# Side-chain preferences at the sheet face of an HSP90-like ATPase domain

An arginine projects from a loop beside a site built mostly of strands, offering both a positive charge and a long aliphatic stem. It belongs to the target, a histidine kinase/HSP90-like ATPase domain-containing protein, which a 63-residue minibinder engages through its second and third helices. All structures and effects described here are computed, and none is measured.

Target sequence: MREVPSLQIELDGRPGSVRAARVATGGFLRELADRGEGRLSAGTRGDVELVVSELVGNACLHAPGPCRLSVVVTPGVTVDVAVEDTSPQLLRAPPRPGPPGLGLAVVTALGRGLHVLRTSTGKVVATTLPDR

Starting binder sequence: MNEKEKLTEEQRKELINEIKNTGGKDGITEEDIENFVKEAKKAKTLDEVHILFFIYWVLSKRN

Backbone model:
Amino acid sequence: MREVPSLQIELDGRPGSVRAARVATGGFLRELADRGEGRLSAGTRGDVELVVSELVGNACLHAPGPCRLSVVVTPGVTVDVAVEDTSPQLLRAPPRPGPPGLGLAVVTALGRGLHVLRTSTGKVVATTLPDR
Amino acid sequence: MNEKEKLTEEQRKELINEIKNTGGKDGITEEDIENFVKEAKKAKTLDEVHILFFIYWVLSKRN
């Protein structure tokens, strides 16, 4: 039976949710490093916090109401990040060339692609970052 | 980062079977399972399988 380091938090989608998500993620990653269970490079930790900010921000903007952040660390290998919200609108985000709207493009650039699954209650938007 | 290990047909079958056989948990509906199977049939790399398994885990933790 495997125990994997994980964080799951519910966010109310109001102003402040993105900061709360980023702070919780930073604390989680710091706790893992302190316990010797999930040392990520400083670059990877920064990338994770940025991806969390972009995914939660996208949910708050386009799916008003609560959302749930999940982060799973496989030490030395990957970090998985997902946000589940209550909007079934799929984000088929081929990156758009050009200016603003860069949030999801950043996620695609940092991770192994942006994945969206419609669910019966909304959708999950997820990505995986390699530990670098 | 440029290499993606390809999914074997045996691995795809195992993924699809696991999705179908565990679809009885509260909060994971037949529609959810249909969507997972559809994505599993399209997956071409182990990275894509990994993220599908992660999303499934996310849904299983809904209470």

Initially, binder helix 3 crosses the target's strands, with D47 paired with target R112 and F54 lying over target V72, D80, V81, A82 and A126. Helix 2 follows target residues L117 to S120. Each step is compared with the running best, which begins as this design.

## Step 1: E3F

No effect on affinity is expected from E3F. The binder's loop glutamate has no stable partner, whereas phenylalanine rests against target R112. That contact brings no evident advantage, and the running best stands.

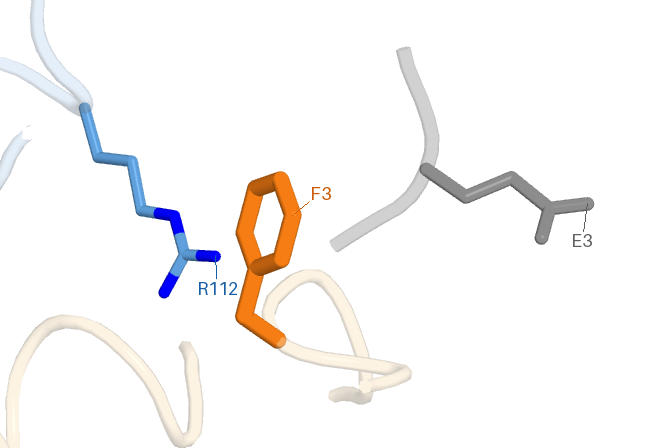
E3F beside target R112, with the old side chain gray, the new one orange and target residues blue. The close-ups each come from a single predicted structure, whose polar contacts are dashed; the description keeps to bonds found in a majority of the models.

## Step 2: K61H

Grafting K61H onto the running best leaves its predicted grip on the target unchanged. At the end of helix 3, lysine leans on target Q8 and makes a backbone hydrogen bond to target R68. Histidine makes backbone hydrogen bonds to both, apparently an even exchange, and is not retained.

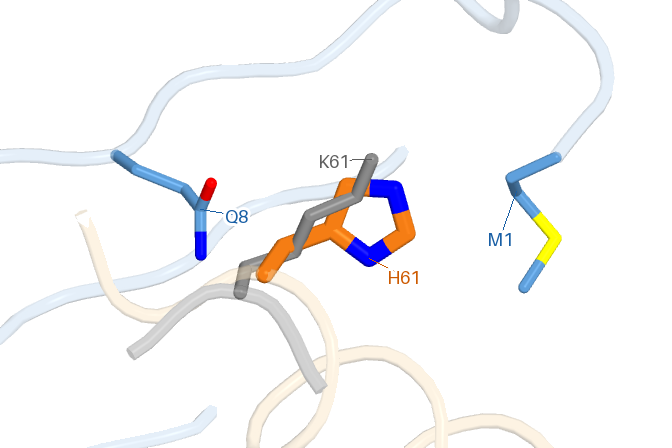
K61H with target M1 and Q8.

## Step 3: K4H

Modelled affinity following K4H is maintained. Neither residue at this binder loop position engages the target steadily. The backbone hydrogen bond from binder K61 to target R68 disappears at no evident cost, and K4 stays.

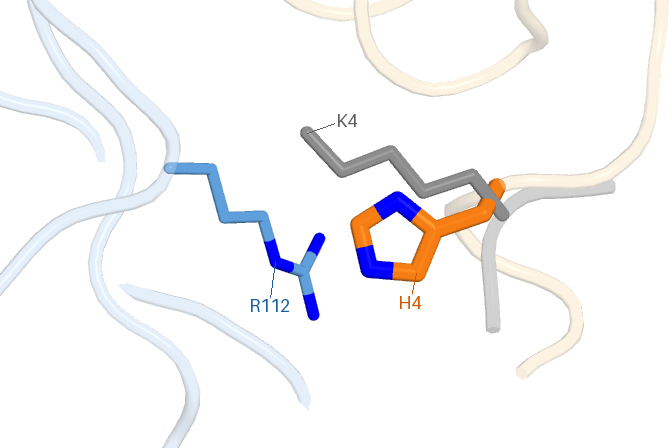
K4H with target R112.

## Step 4: F36L

The predicted effect of F36L on affinity is beneficial. Both side chains pack from helix 2 against target L117, while binder L59 loses its packing on target T119. The smaller, branched leucine may fit more comfortably, although the contacts do not explain the gain. F36L enters the running best.

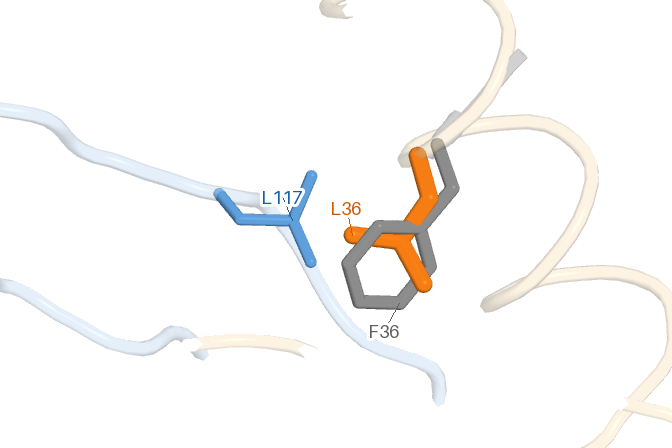
F36L with target L117.

## Step 5: E3F

Grafting E3F onto the running best, which now carries L36, leaves its computed grip unchanged. In this background, binder E3 both packs and forms a salt bridge with target R112. Phenylalanine keeps only the packing, and binder D47 also loses its bridge to that arginine. These charge pairs therefore seem replaceable, but the mutation is not kept.

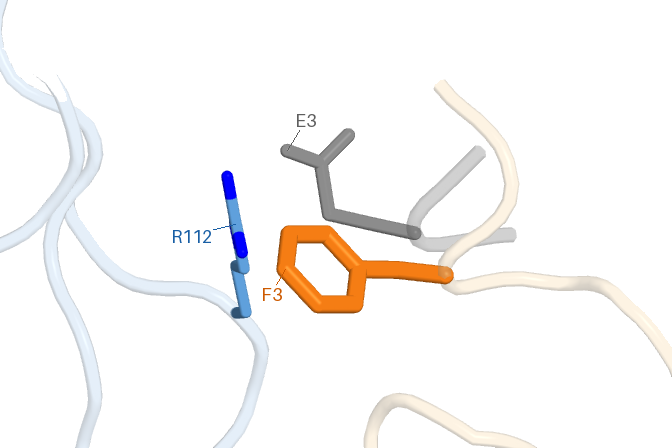
E3F with target R112.

## Step 6: F54L

Predicted affinity decreases following F54L. From the middle of helix 3, the ring covers target S70, V72, D80, V81, A82 and A126, whereas leucine reaches only V72 and D80. Binder I55 also loses target A126. Reduced coverage of the sheet plausibly costs more in this background than small gains elsewhere repay, and F54 remains.

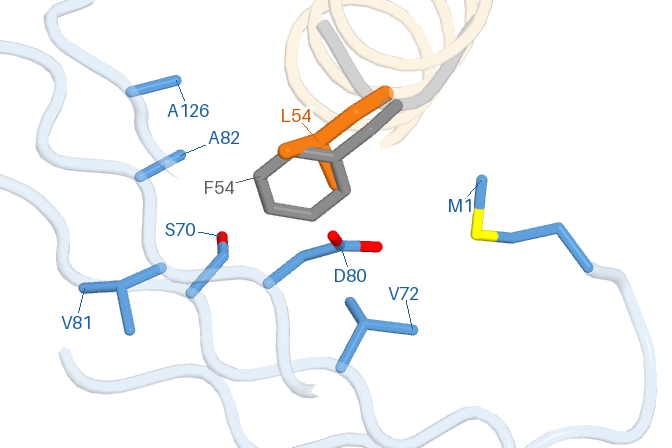
F54L with target S70, V72, D80, V81, A82 and A126.

## Step 7: L59A

The expected effect of L59A on affinity is detrimental. Late in helix 3, leucine only grazes target E84, L117, T119 and V124, and alanine makes no lasting contact. Even a loosely fitted leucine may usefully shield this patch from water. L59 is kept.

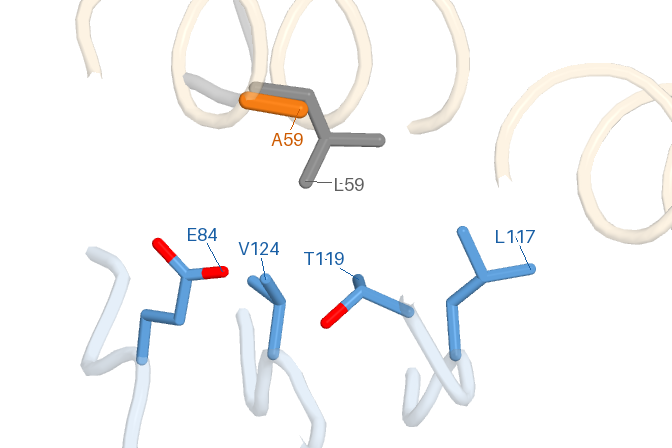
L59A with target E84, L117, T119 and V124.

## Step 8: N35Q and L59N

Grafting N35Q and L59N onto the running best loosens its predicted grip. In helix 2, N35 touches target L117 and hydrogen-bonds to the backbone of target R118; the longer glutamine merely rests on R118. Binder N59 brushes target E84, T119 and V124. Either the lost hydrogen bond or the lost leucine could be responsible, and neither mutation is adopted.

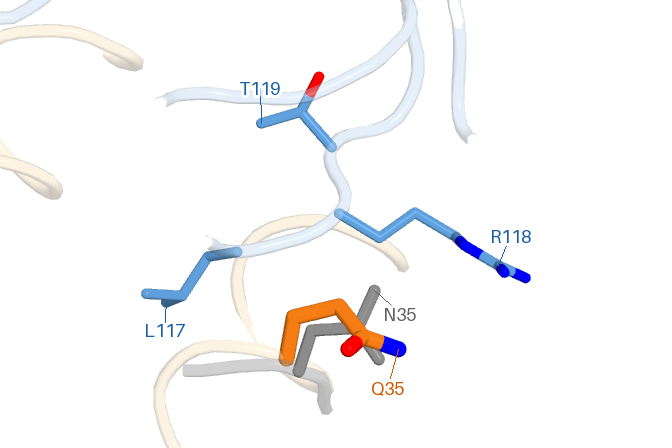
N35Q with target L117, R118 and T119.

## Step 9: D47L

Computed affinity following D47L is maintained. Early in helix 3, leucine gives up the aspartate's salt bridge to target R112 but still lies against it. Binder H50 and I51 lose target T128 and A126, respectively. Nonpolar contact may roughly offset these losses, and the running best is unaltered.

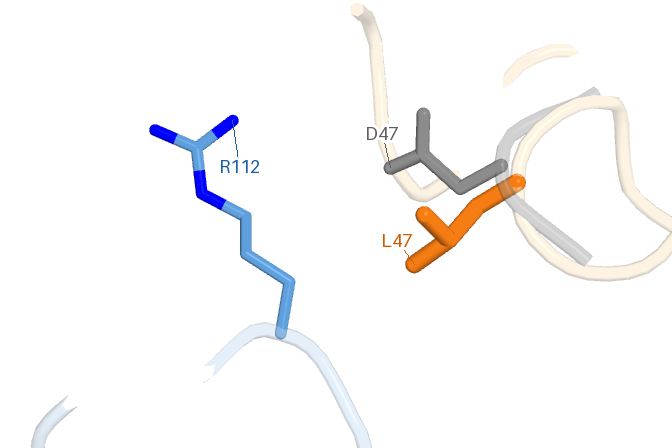
D47L with target R112.

## Step 10: E3F and D47L

The modelled effect of E3F with D47L on affinity is beneficial. Both acids surrender their salt bridges to target R112, both replacements pack against it, and binder F3 also reaches target T78. Since each mutation alone is neutral in this background, the gain appears cooperative. Perhaps a nonpolar patch around the arginine's stem pays off only when neither acid interrupts it. Both mutations are carried forward.

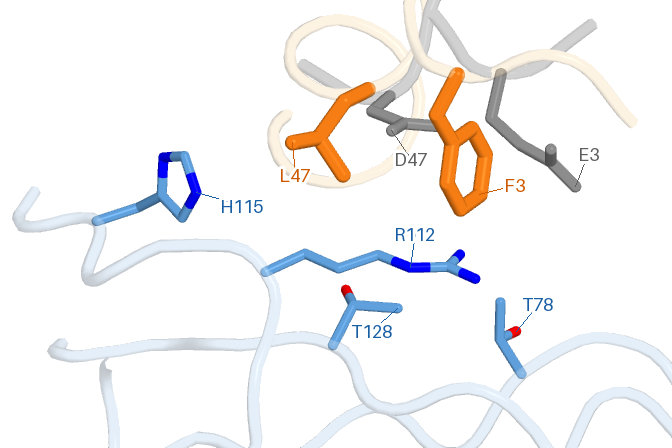
E3F and D47L with target T78, R112, H115 and T128.

## Step 11: F53L

Grafting F53L onto the running best improves its predicted grip. Neither side chain at this helix 3 position holds a target contact, and binder R62 loses a hydrogen bond to target T119. The interface thus offers no explanation, though the binder's own packing might change. F53L joins the running best.

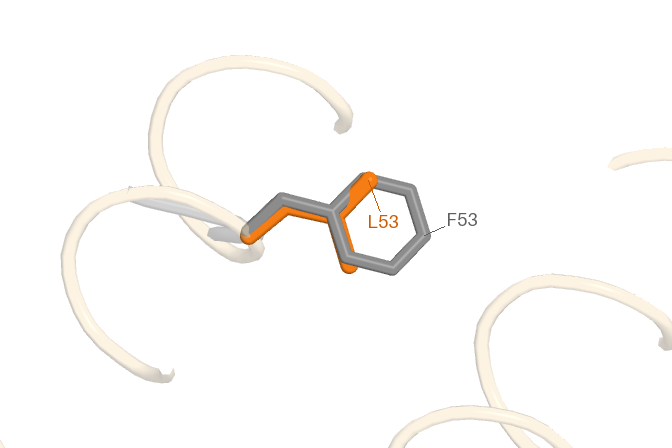
F53L, with no target residue near enough to be drawn.

## Step 12: E39I and F54M

Predicted affinity falls sharply following E39I and F54M. Beforehand, E39 in helix 2 lies against target L117, and binder F54 spans target V72, D80, V81, A82 and A126. The variant cannot be placed reliably on the target, so its contacts are unknown. The loss cannot be assigned to either mutation, and both are discarded.

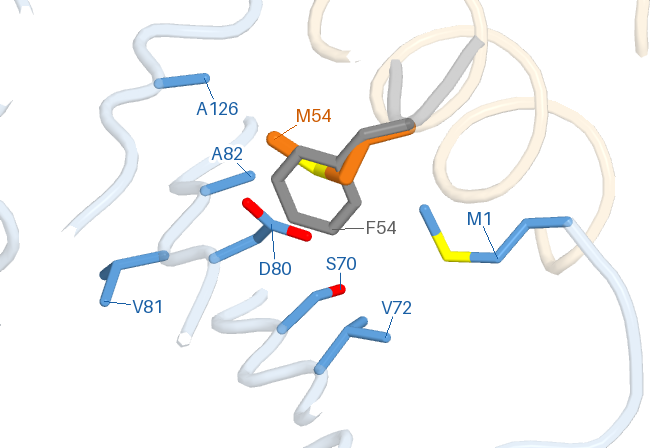
F54M with target S70, V72, D80, V81, A82 and A126.

## Step 13: L47D

The computed effect of L47D on affinity is strongly detrimental. Aspartate restores the salt bridge to target R112 in place of leucine's packing. The same pair of residues performs alike in step 9, before binder F3 and L53 are present, which supports the inference that leucine's value depends on its company, probably F3. L47 stays.

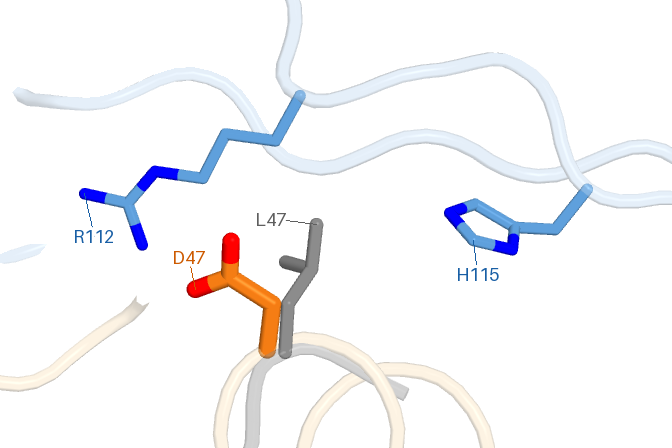
L47D with target R112 and H115.

## Step 14: F54L

Grafting F54L onto the present running best leaves its modelled grip unchanged. Of the ring's partners, leucine keeps only target D80, while binder L47 gains target H115 and binder I51 gains target T128. In contrast to step 6, the binder now carries F3, L47 and L53, which may make it less reliant on the ring. F54 is retained.

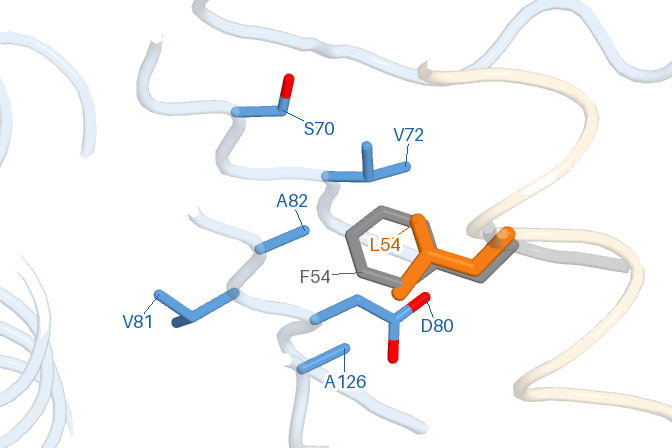
F54L with target S70, V72, D80, V81, A82 and A126.

## Step 15: W57Y

Expected affinity following W57Y is maintained. Tryptophan in helix 3 covers target S6, Q8 and V72. Tyrosine keeps V72 and hydrogen-bonds to S6, while binder V58 gains target S70 and binder I51 gains target T128. Either aromatic seems to suit this partly polar surface, and W57 remains.

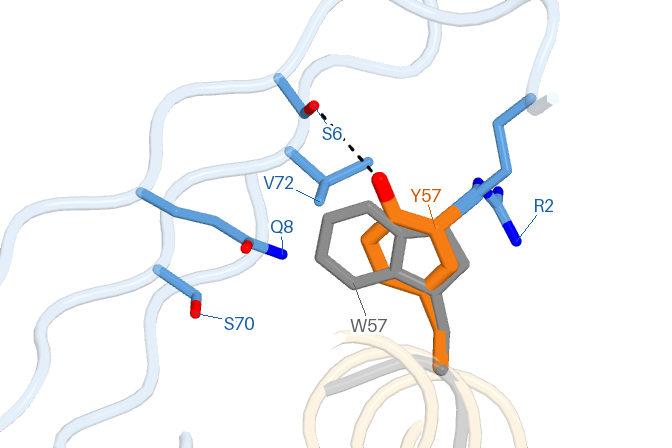
W57Y with target S6, Q8, S70 and V72.

## Step 16: I51H and L59R

The predicted effect of I51H with L59R on affinity is detrimental. In helix 3, histidine keeps isoleucine's contacts with target H115 and T127, adding target G113 and a hydrogen bond to target T128. Arginine keeps leucine's contact with target T119, and on the target also reaches V124, forms a salt bridge with E84 and hydrogen-bonds to S120 and T121.

However, binder D32 and R62 lose hydrogen bonds to those same loop residues. Competition for partners, or the cost of stripping water from polar groups, may outweigh the additions. The mutations are not tested separately, and neither is kept.

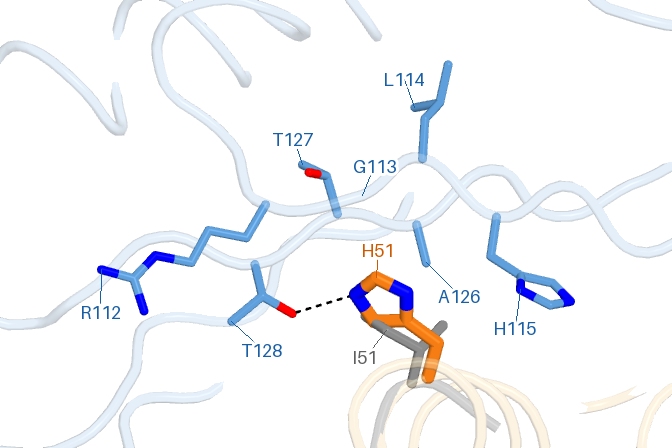
I51H with target G113, H115, T127 and T128 and their neighbours.

## The design carrying E3F, F36L, D47L and F53L

The best design overall emerges from step 11. It is predicted to bind far better than the start, and its interface is modelled with confidence.

Final binder sequence: MNFKEKLTEEQRKELINEIKNTGGKDGITEEDIENLVKEAKKAKTLLEVHILLFIYWVLSKRN

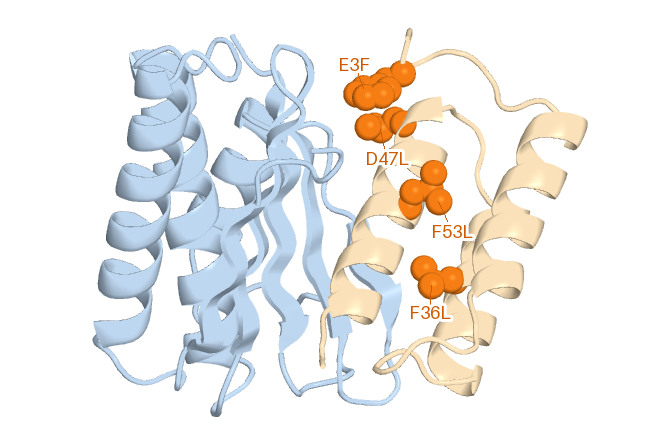
The final complex, with the target pale blue, the binder pale orange and the side chains changed by E3F, F36L, D47L and F53L as orange spheres.

## What the target wants from a binder

Around target R112, the predictions favor phenylalanine at binder position 3 together with leucine at 47, rather than complementary acids. Against target L117, they prefer leucine to phenylalanine at position 36. They show the same preference at position 53, away from direct contact.

Across the sheet, binder I51, F54, I55 and W57 supply most of the nonpolar packing. Phenylalanine is the safer choice at 54, since leucine matches it only in the later background, while 57 accepts tryptophan or tyrosine. Leucine is favored at 59: alanine is worse, as are the paired mutations that put asparagine or arginine there.

Polar contacts complete the modelled interface, with binder D32, N35, H50 and R62 meeting target S120, the R118 backbone, D80 and E84, respectively. Binder positions 4 and 61 tolerate histidine without benefit. The predictions argue against returning an acid to position 47 in the final design, combining E39I with F54M, and exchanging I51 and L59 together for polar residues, even when these add hydrogen bonds.